The target is ComGF, a minor pilin of the competence type IV pilus of Companilactobacillus sp. The site considered here is a largely helical stretch near its N terminus, where a run of hydrophobic side chains gives way to more polar ones.

Target sequence: MVSILTILMMQLCLQLISKSSQLNVRDNIRMHVVEARIQSILKDKTVYVDSDNQRLYYSAGNDSQGESDIKSFERTDQYLRQKDEHGGFEPVLNNVKRFNILKKSKSVQLTIVDSSNRVTEMFISDITFAEKKGDLVR

Starting minibinder, 92 residues: DIESDMSPETRKYVIKMMKELIADNKELNRLIDEAQAKGFSSASMKKVSDMMVKILPKLEELLDFLKKNAPKVKPLIFVVKMNISYYRYLLN

The predicted pose of the binder on its target:
Amino acid sequence: MVSILTILMMQLCLQLISKSSQLNVRDNIRMHVVEARIQSILKDKTVYVDSDNQRLYYSAGNDSQGESDIKSFERTDQYLRQKDEHGGFEPVLNNVKRFNILKKSKSVQLTIVDSSNRVTEMFISDITFAEKKGDLVR
Amino acid sequence: DIESDMSPETRKYVIKMMKELIADNKELNRLIDEAQAKGFSSASMKKVSDMMVKILPKLEELLDFLKKNAPKVKPLIFVVKMNISYYRYLLN
Repeated sequence: MVSILTILMMQLCLQLISKSSQLNVRDNIRMHVVEARIQSILKDKTVYVDSDNQRLYYSAGNDSQGESDIKSFERTDQYLRQKDEHGGFEPVLNNVKRFNILKKSKSVQLTIVDSSNRVTEMFISDITFAEKKGDLVR
Repeated sequence: DIESDMSPETRKYVIKMMKELIADNKELNRLIDEAQAKGFSSASMKKVSDMMVKILPKLEELLDFLKKNAPKVKPLIFVVKMNISYYRYLLN
């Protein structure tokens, strides 16, 4: 006679094996997390999109010296990166072949193409637009 | 026998937790199927991610409980560890 614990253990094992064959789940969770992170950073902020639609600037407040801390999202060296004006950066996504920004009235659409030509679109809402980078100060 | 190394109270708790985890895994699979049907939209993947975040601590709690109260039940401990590794991989 097989115990109930043995049956439950086998069921948990079979569920794990079944899930391991599901494609793209990890990558799609990662893309959602990136979108949520960017949305959290940019919500209720004024942003500036550069003239070639490759860089998205925003004010991250003031640094420890009281100066405006301007940061950007942009592609550099096959990464989508969050960069500051002093050359520091944090990677956001790897294997990025293209990054494009499309302005809408109160939102941006970010288009990310990876090295395998897979296209992801992200939608960042609750933002306003500056007409020039200098307007982000203050 | 797996159950021979457990007190009645330990056995009851482990069965309860395993039944809950099996049900949670079924709901997670339903959410993944729903997400796939919706093209893996951010909203649908949030539901998937949130469910995994709910399941992972239950697995970790069960593992800690087994290590303390039934450390000789090696096959069960191994299966719980495999599930933890799977969820950590997907959420990382």

All structures and binding effects described here are predicted by computation, and none is measured. Mutations are always in the binder, as are residues not labelled as the target's. Each design is compared with the best so far, called the working design, which is initially the starting sequence.

## Design 1

It would seem that p.Phe40Tyr and p.Tyr86His leave predicted affinity about where it was. In the loop after helix 1, Tyr40 still touches target Asn28 and adds a hydrogen bond to target Asn24. In helix 3, His86 loses target Lys19 but hydrogen-bonds to target Ser20. The new bonds bring no net benefit, and neither mutation is kept.

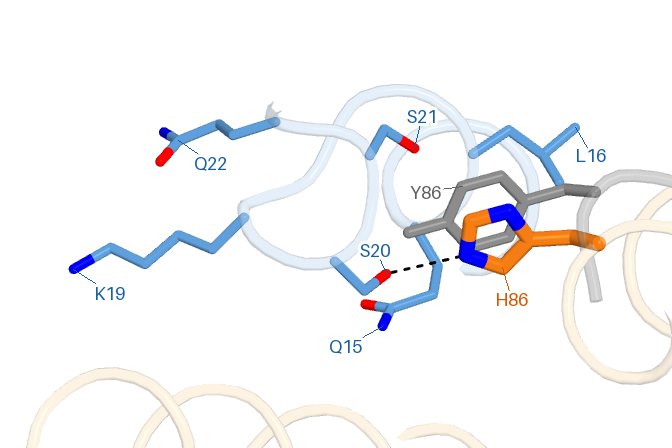
The p.Tyr86His site, with the old side chain gray, the new one orange, and target residues including Leu16, Lys19 and Ser20 blue. These views use one predicted model apiece and draw its polar contacts as dashes; the discussion ignores those that don't recur across predictions.

## Design 2

Carrying p.Lys19Arg and p.Ile32Ser, the binder is predicted to attach far less firmly. In helix 1, Arg19 preserves contact with target Leu8, whereas Ser32 only grazes target Gln22, against which isoleucine rested. Lost hydrophobic bulk is a plausible cause, and the pair is discarded.

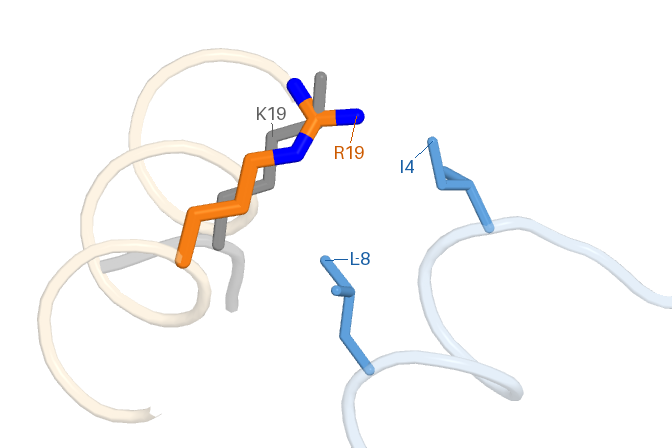
Mutation p.Lys19Arg beside target Ile4 and Leu8.

## Design 3

With p.Pro75Met, p.Leu76Glu and p.Leu90Lys, computed affinity is much lower than the working design's. No reliable pose emerges. Previously, Pro75 and Leu76 met target Met9, and Leu90 met target Arg26. Charge beside methionine and repulsion between lysine and arginine could both be costly. All three are dropped.

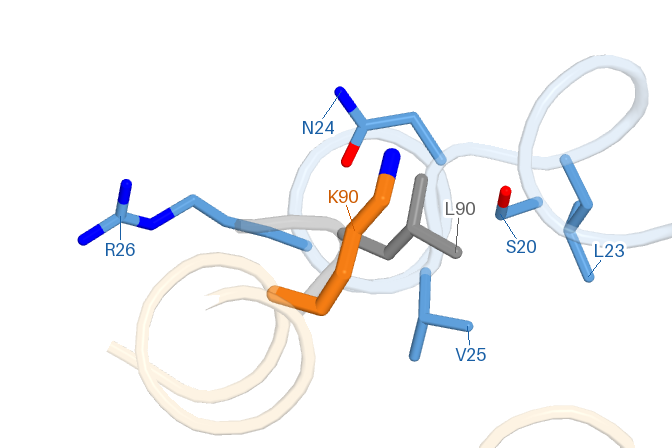
Mutation p.Leu90Lys with target Ser20, Leu23 and Arg26.

## Design 4

It would seem that p.Lys46His, p.Val48Ile and p.Tyr89Glu lower the predicted affinity. Ile48 reaches target Ile29, but His46 largely withdraws from target His32, and Glu89 loses the ring's packing and the backbone hydrogen bond with target Arg26. The losses may outweigh the gain, and the working design stands.

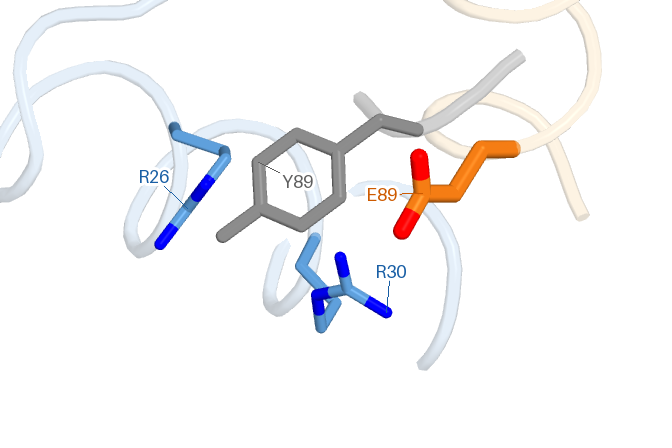
Mutation p.Tyr89Glu with target Arg26 and Arg30.

## Design 5

Carrying p.Lys19Ile, p.Leu28Ile and p.Tyr87Gln, the binder is expected to attach less firmly. Ile19 still meets target Leu8, but Ile28 loses leucine's contact with target Lys19, perhaps because it branches closer to the backbone. Gln87 finds no lasting partner. None is retained.

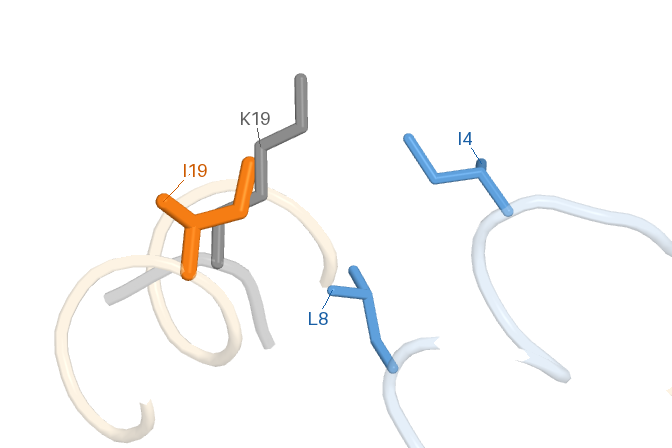
Mutation p.Lys19Ile beside target Ile4 and Leu8.

## Design 6

Seemingly, the variant with p.Ile15Val, p.Lys19Arg and p.Asn25Ser has about the same modelled affinity. Val15 gives up target Ile4 but holds target Leu5 and Leu8, Arg19 also touches the latter, and Ser25 still hydrogen-bonds to target Lys19. These conservative changes appear tolerated together but are not adopted.

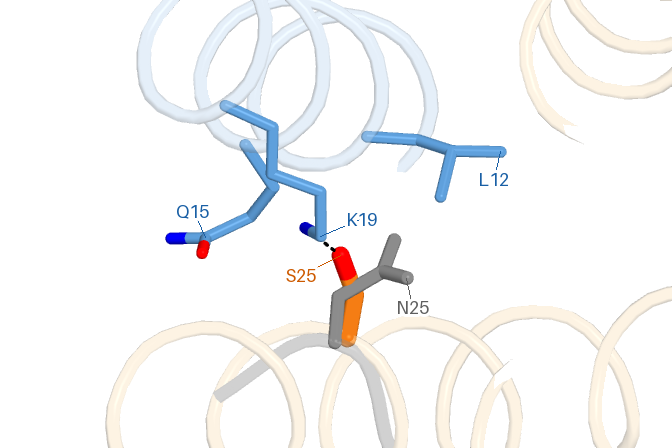
Mutation p.Asn25Ser with target Leu12, Gln15 and Lys19.

## Design 7

Together, p.Asn25Lys and p.Asn29Ala seem to leave predicted affinity unchanged. Lys25 exchanges hydrogen bonds with target Gln15 and Lys19 for one to the backbone of target Leu12, while the small Ala29 loses target Lys19. The new contacts may offset the old, and the working design stays.

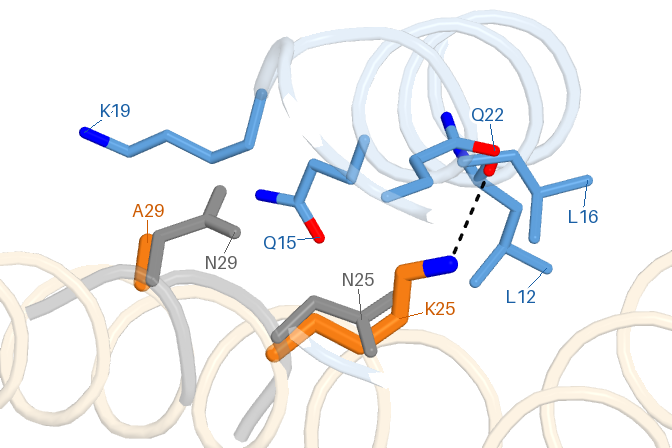
Mutations p.Asn25Lys and p.Asn29Ala with target Leu12, Gln15 and Lys19.

## Design 8

Carrying p.Leu21Ile, p.Met45Glu and p.Leu76Glu, the binder is predicted to hold far less firmly. Its placement is uncertain, leaving only the old contacts as a guide. Leu21 was peripheral, but Met45 lay against target Val25, Asn28 and Ile29, and Leu76 against target Met9. Carboxylates probably suit neither of these largely nonpolar patches. The set is rejected.

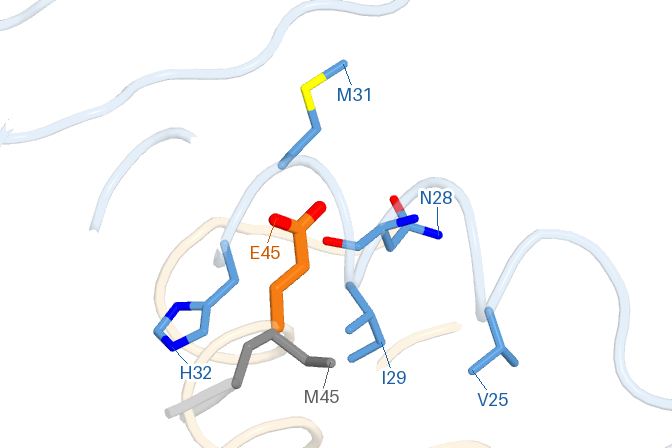
Mutation p.Met45Glu with target Val25, Asn28 and Ile29.

## Design 9

For p.Met45Lys, p.Val79Leu and p.Tyr86Lys, computed affinity is far below the working design's. No dependable complex is obtained. Lysines replace both the methionine against target Ile29 and the ring against target Leu16 and Lys19, possibly burying charge, while Leu79 enlarges a side chain that faced target Met9, Leu12 and Cys13. None is carried forward.

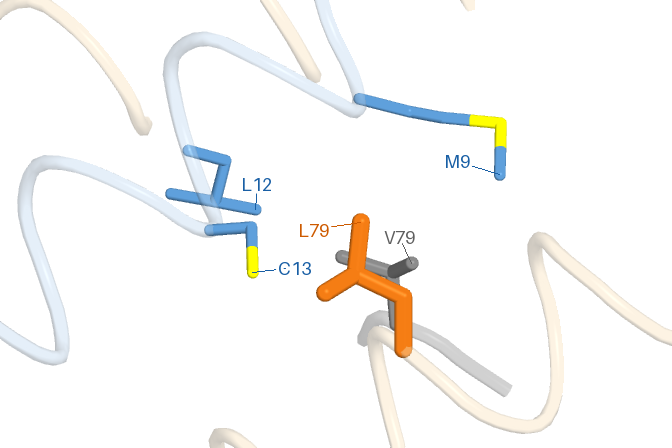
Mutation p.Val79Leu with target Met9, Leu12 and Cys13.

## Design 10

It would seem that p.Met18Asp, p.Leu21Ile and p.Asp33Pro leave predicted affinity much lower. The binder cannot be placed with confidence. Aspartate introduces charge where Met18 covered target Leu8 and Met9. The other two positions made little contact, though proline could distort helix 1. The mutations are discarded.

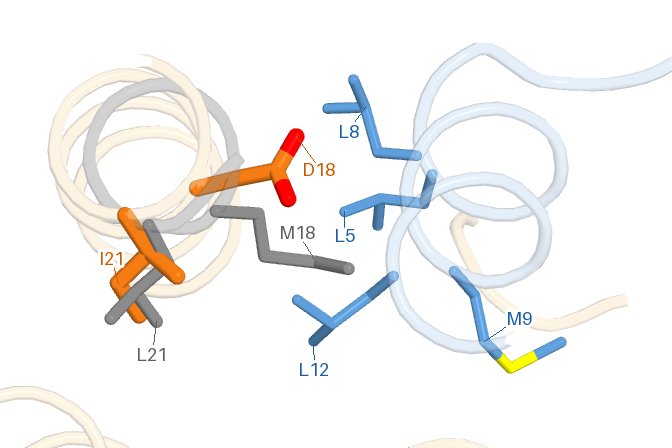
Mutations p.Met18Asp and p.Leu21Ile, laid onto the earlier design's pose, with target Leu8, Met9 and Leu12.

## Design 11

Carrying p.Ile2Met, p.Tyr87Leu and p.Tyr89Trp, the binder is predicted to attach more firmly. Leu87 rests on target Leu16, whereas tyrosine merely brushed target Lys19. Trp89 preserves the packing and backbone hydrogen bond with target Arg26, and Met2 keeps target Leu5 while trading target Met9 for Thr6. The new leucine pairing may help, although no mutation is isolated. This becomes the working design.

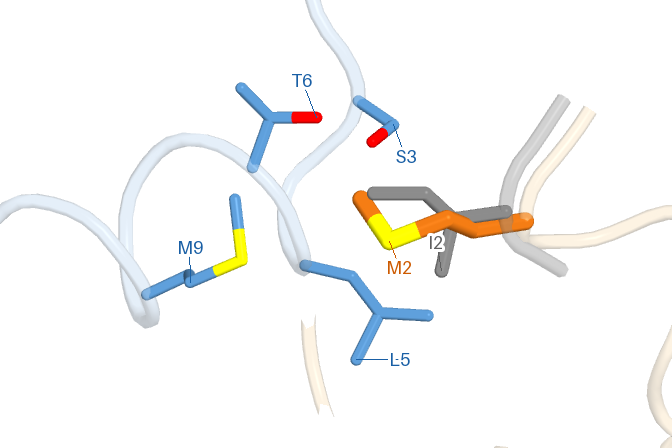
Mutation p.Ile2Met with target Leu5, Thr6 and Met9.

## Design 12

Seemingly, modelled affinity with p.Val79Pro, p.Leu87Phe and p.Asn92Arg is about the same as the new working design's. Pro79 keeps target Cys13 but loses target Met9, and Phe87 leaves target Leu16. A backbone hydrogen bond between the terminal Arg92 and target Arg37 may help compensate. The set is not adopted.

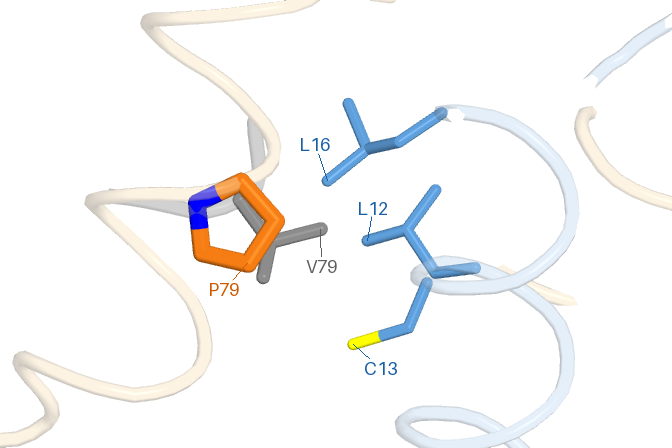
Mutation p.Val79Pro, with the old binder laid onto the new pose, beside target Leu12, Cys13 and Leu16.

## Design 13

It would seem that p.Lys19Arg and p.Phe40Tyr leave predicted affinity far lower. Arg19 retains target Leu8, but Tyr40 and nearby Gln36 lose target Leu23, and Ser42 loses its backbone hydrogen bond with target His32. Both mutations appeared in earlier neutral designs, so their cost may depend on the surrounding sequence. Neither is kept.

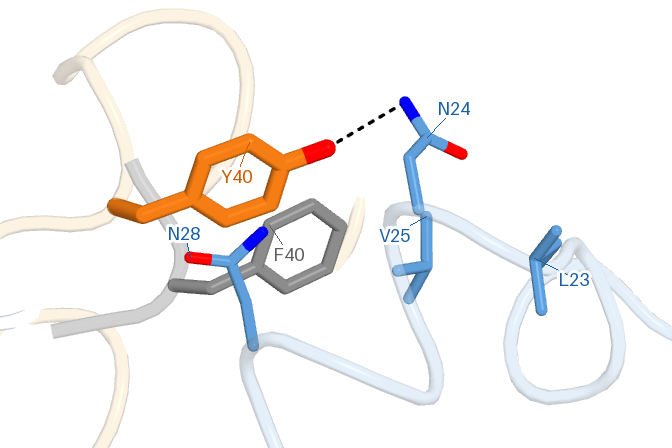
Mutation p.Phe40Tyr with target Leu23 and Asn28.

## Design 14

With p.Lys26Ser and p.Ile32Glu, the binder is expected to attach less firmly. Ser26 no longer reaches target Gln15. Glu32 hydrogen-bonds to target Ser20 but gives up isoleucine's contacts with target Lys19 and Val25, suggesting that a polar bond may not replace broader packing. The working design is unchanged.

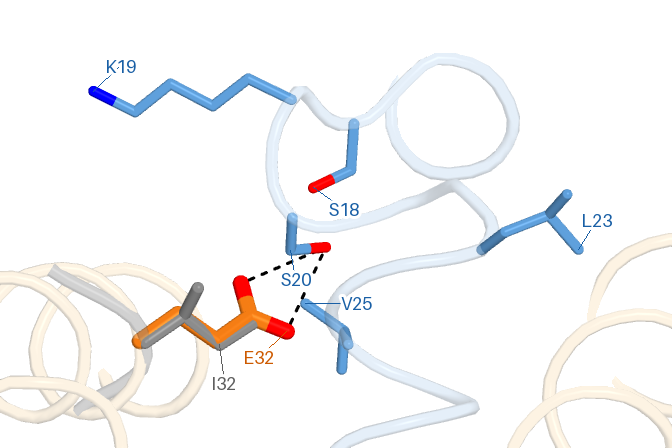
Mutation p.Ile32Glu with target Lys19, Ser20 and Val25.

## Design 15

Seemingly, the variant with p.Met2Ser, p.Met18Asn and p.Trp89Tyr roughly matches the working design in computed affinity. Ser2 disengages, Asn18 touches target Leu5 instead of target Leu8 and Met9, and Tyr89 holds target Arg26 as tryptophan did. New packing by Leu21, Asn25 and Leu28 may make up for the methionines. The variant is set aside.

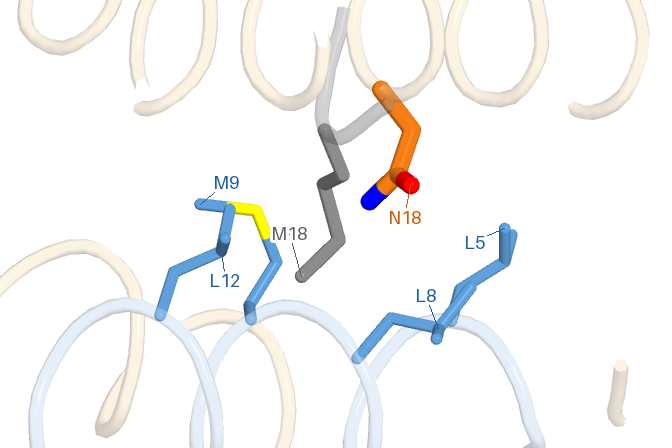
Mutation p.Met18Asn with target Leu5, Leu8 and Met9.

## Design 16

Together, p.Lys26Tyr, p.Phe40Tyr and p.Ser42Val appear to leave predicted affinity much lower. At the start of helix 2, Val42 touches target Met31, His32 and Glu35 but lacks serine's hydrogen bonds to that histidine. Tyr40 gains a bond to target Gln22 while losing target Leu23, and Tyr26 scarcely meets target Gln15. Losing the serine anchor may contribute, and all three are dropped.

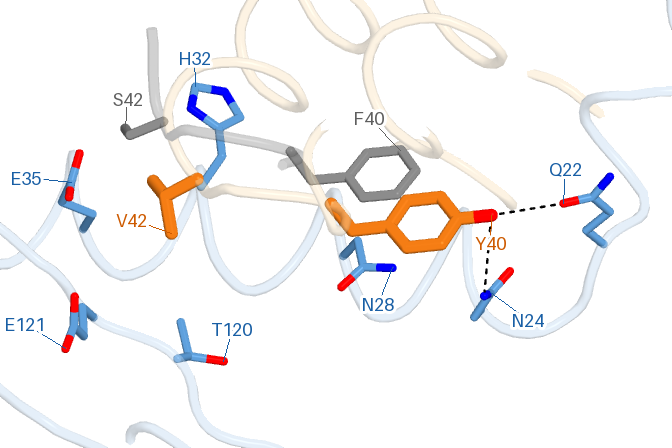
Mutations p.Ser42Val and p.Phe40Tyr with target Gln22, Asn28, His32 and Glu35.

## Design 17

Carrying p.Met18Leu, p.Ile32Thr and p.Leu90Ile, the binder is predicted to hold less firmly. Leu18 keeps target Leu8 but loses target Met9, and the smaller, more polar Thr32 only skims target Lys19 and Val25. Ile90 still meets target Arg26. Thinner packing along helix 1 is a likely explanation, and the set is rejected.

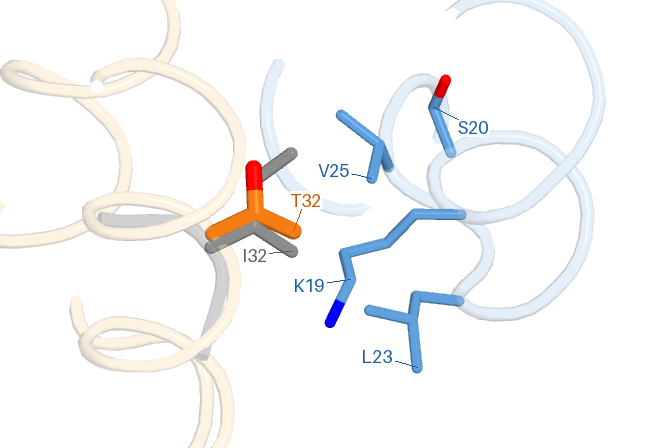
Mutation p.Ile32Thr with target Lys19, Ser20 and Val25.

## Design 18

Seemingly, modelled affinity with p.Asn83Leu and p.Tyr86His is higher than the working design's. Leu83 settles against target Cys13, whereas asparagine lay against target Leu12 and Leu16. His86 keeps target Leu16 and the hydrogen bond to target Ser20, gaining target Ile17 but losing a bond to the backbone of target Ser21. Removing a polar amide from a hydrophobic face plausibly helps, although neither mutation is tested alone. Both enter the working design.

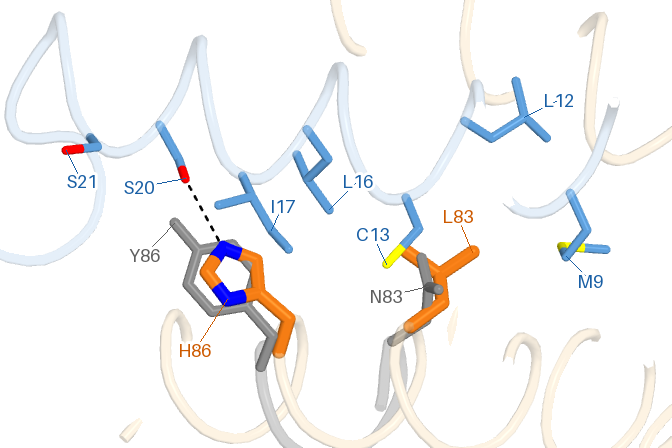
Mutations p.Tyr86His and p.Asn83Leu with target Cys13, Leu16, Ile17 and Ser20.

## Design 19

It would seem that p.Ile22Thr and p.Leu62Phe leave predicted affinity where it was. Before and after mutation, position 22 only grazes target Leu12 and position 62 only grazes target Met9, which probably explains the indifference. Neither mutation is retained.

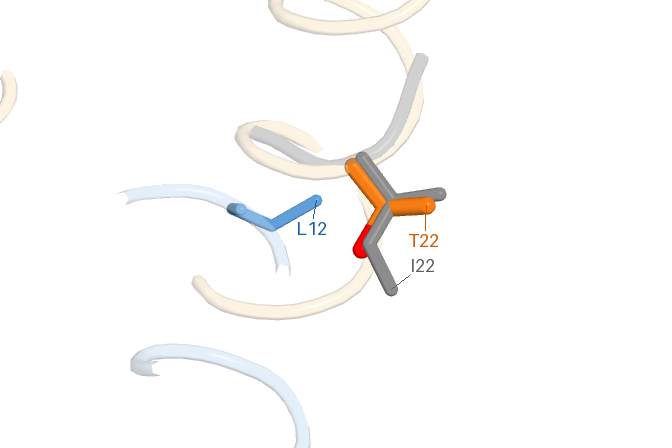
Mutation p.Ile22Thr beside target Leu12.

## What the target asks of a binder

Design 18 is the best overall, with a confidently modelled interface and predicted binding far better than at the start. It carries p.Ile2Met, p.Asn83Leu, p.Tyr86His, p.Tyr87Leu and p.Tyr89Trp.

Final sequence: DMESDMSPETRKYVIKMMKELIADNKELNRLIDEAQAKGFSSASMKKVSDMMVKILPKLEELLDFLKKNAPKVKPLIFVVKMLISHLRWLLN

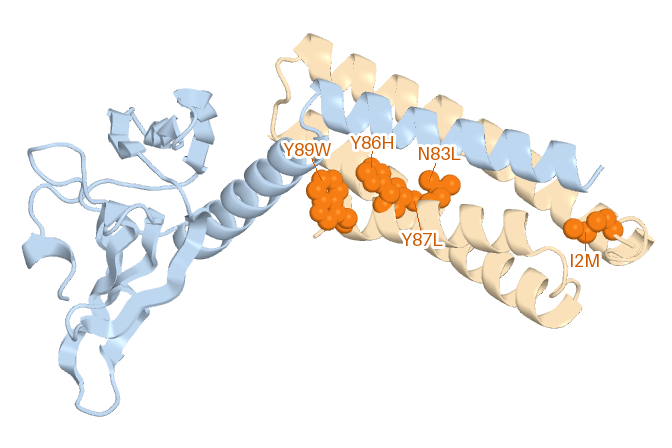
The final complex, with the target pale blue, the binder pale orange, and side chains that differ from the start as orange spheres.

Because the mutations come in groups, preferences at single positions remain inferences. The predictions favor a nonpolar face on helix 3, where Leu76, Val79, Val80, Met82, Leu83 and Leu87 cover the target from Leu5 to Leu16, supported by Ile15 and Met18 on helix 1. Further along, they favor a ring at position 86 that can hydrogen-bond to target Ser20, with an aromatic residue at 89 and leucine at 90 against target Arg26.

Toward the other end of the site, the preferred arrangement has hydrophobic Ile32 against target Lys19, Phe40 against target Leu23 and Asn28, and Met45 against target Ile29, while the small, polar Ser42 hydrogen-bonds to target His32. Positions 2, 22 and 25 appear more permissive.

The predictions disfavor combinations that put charge at positions 18, 45 or 76, make position 32 smaller or polar, or remove the hydrogen bonding of Ser42. Tyrosine at 40 also warrants caution, since an added hydrogen bond there accompanies no gain in predicted affinity.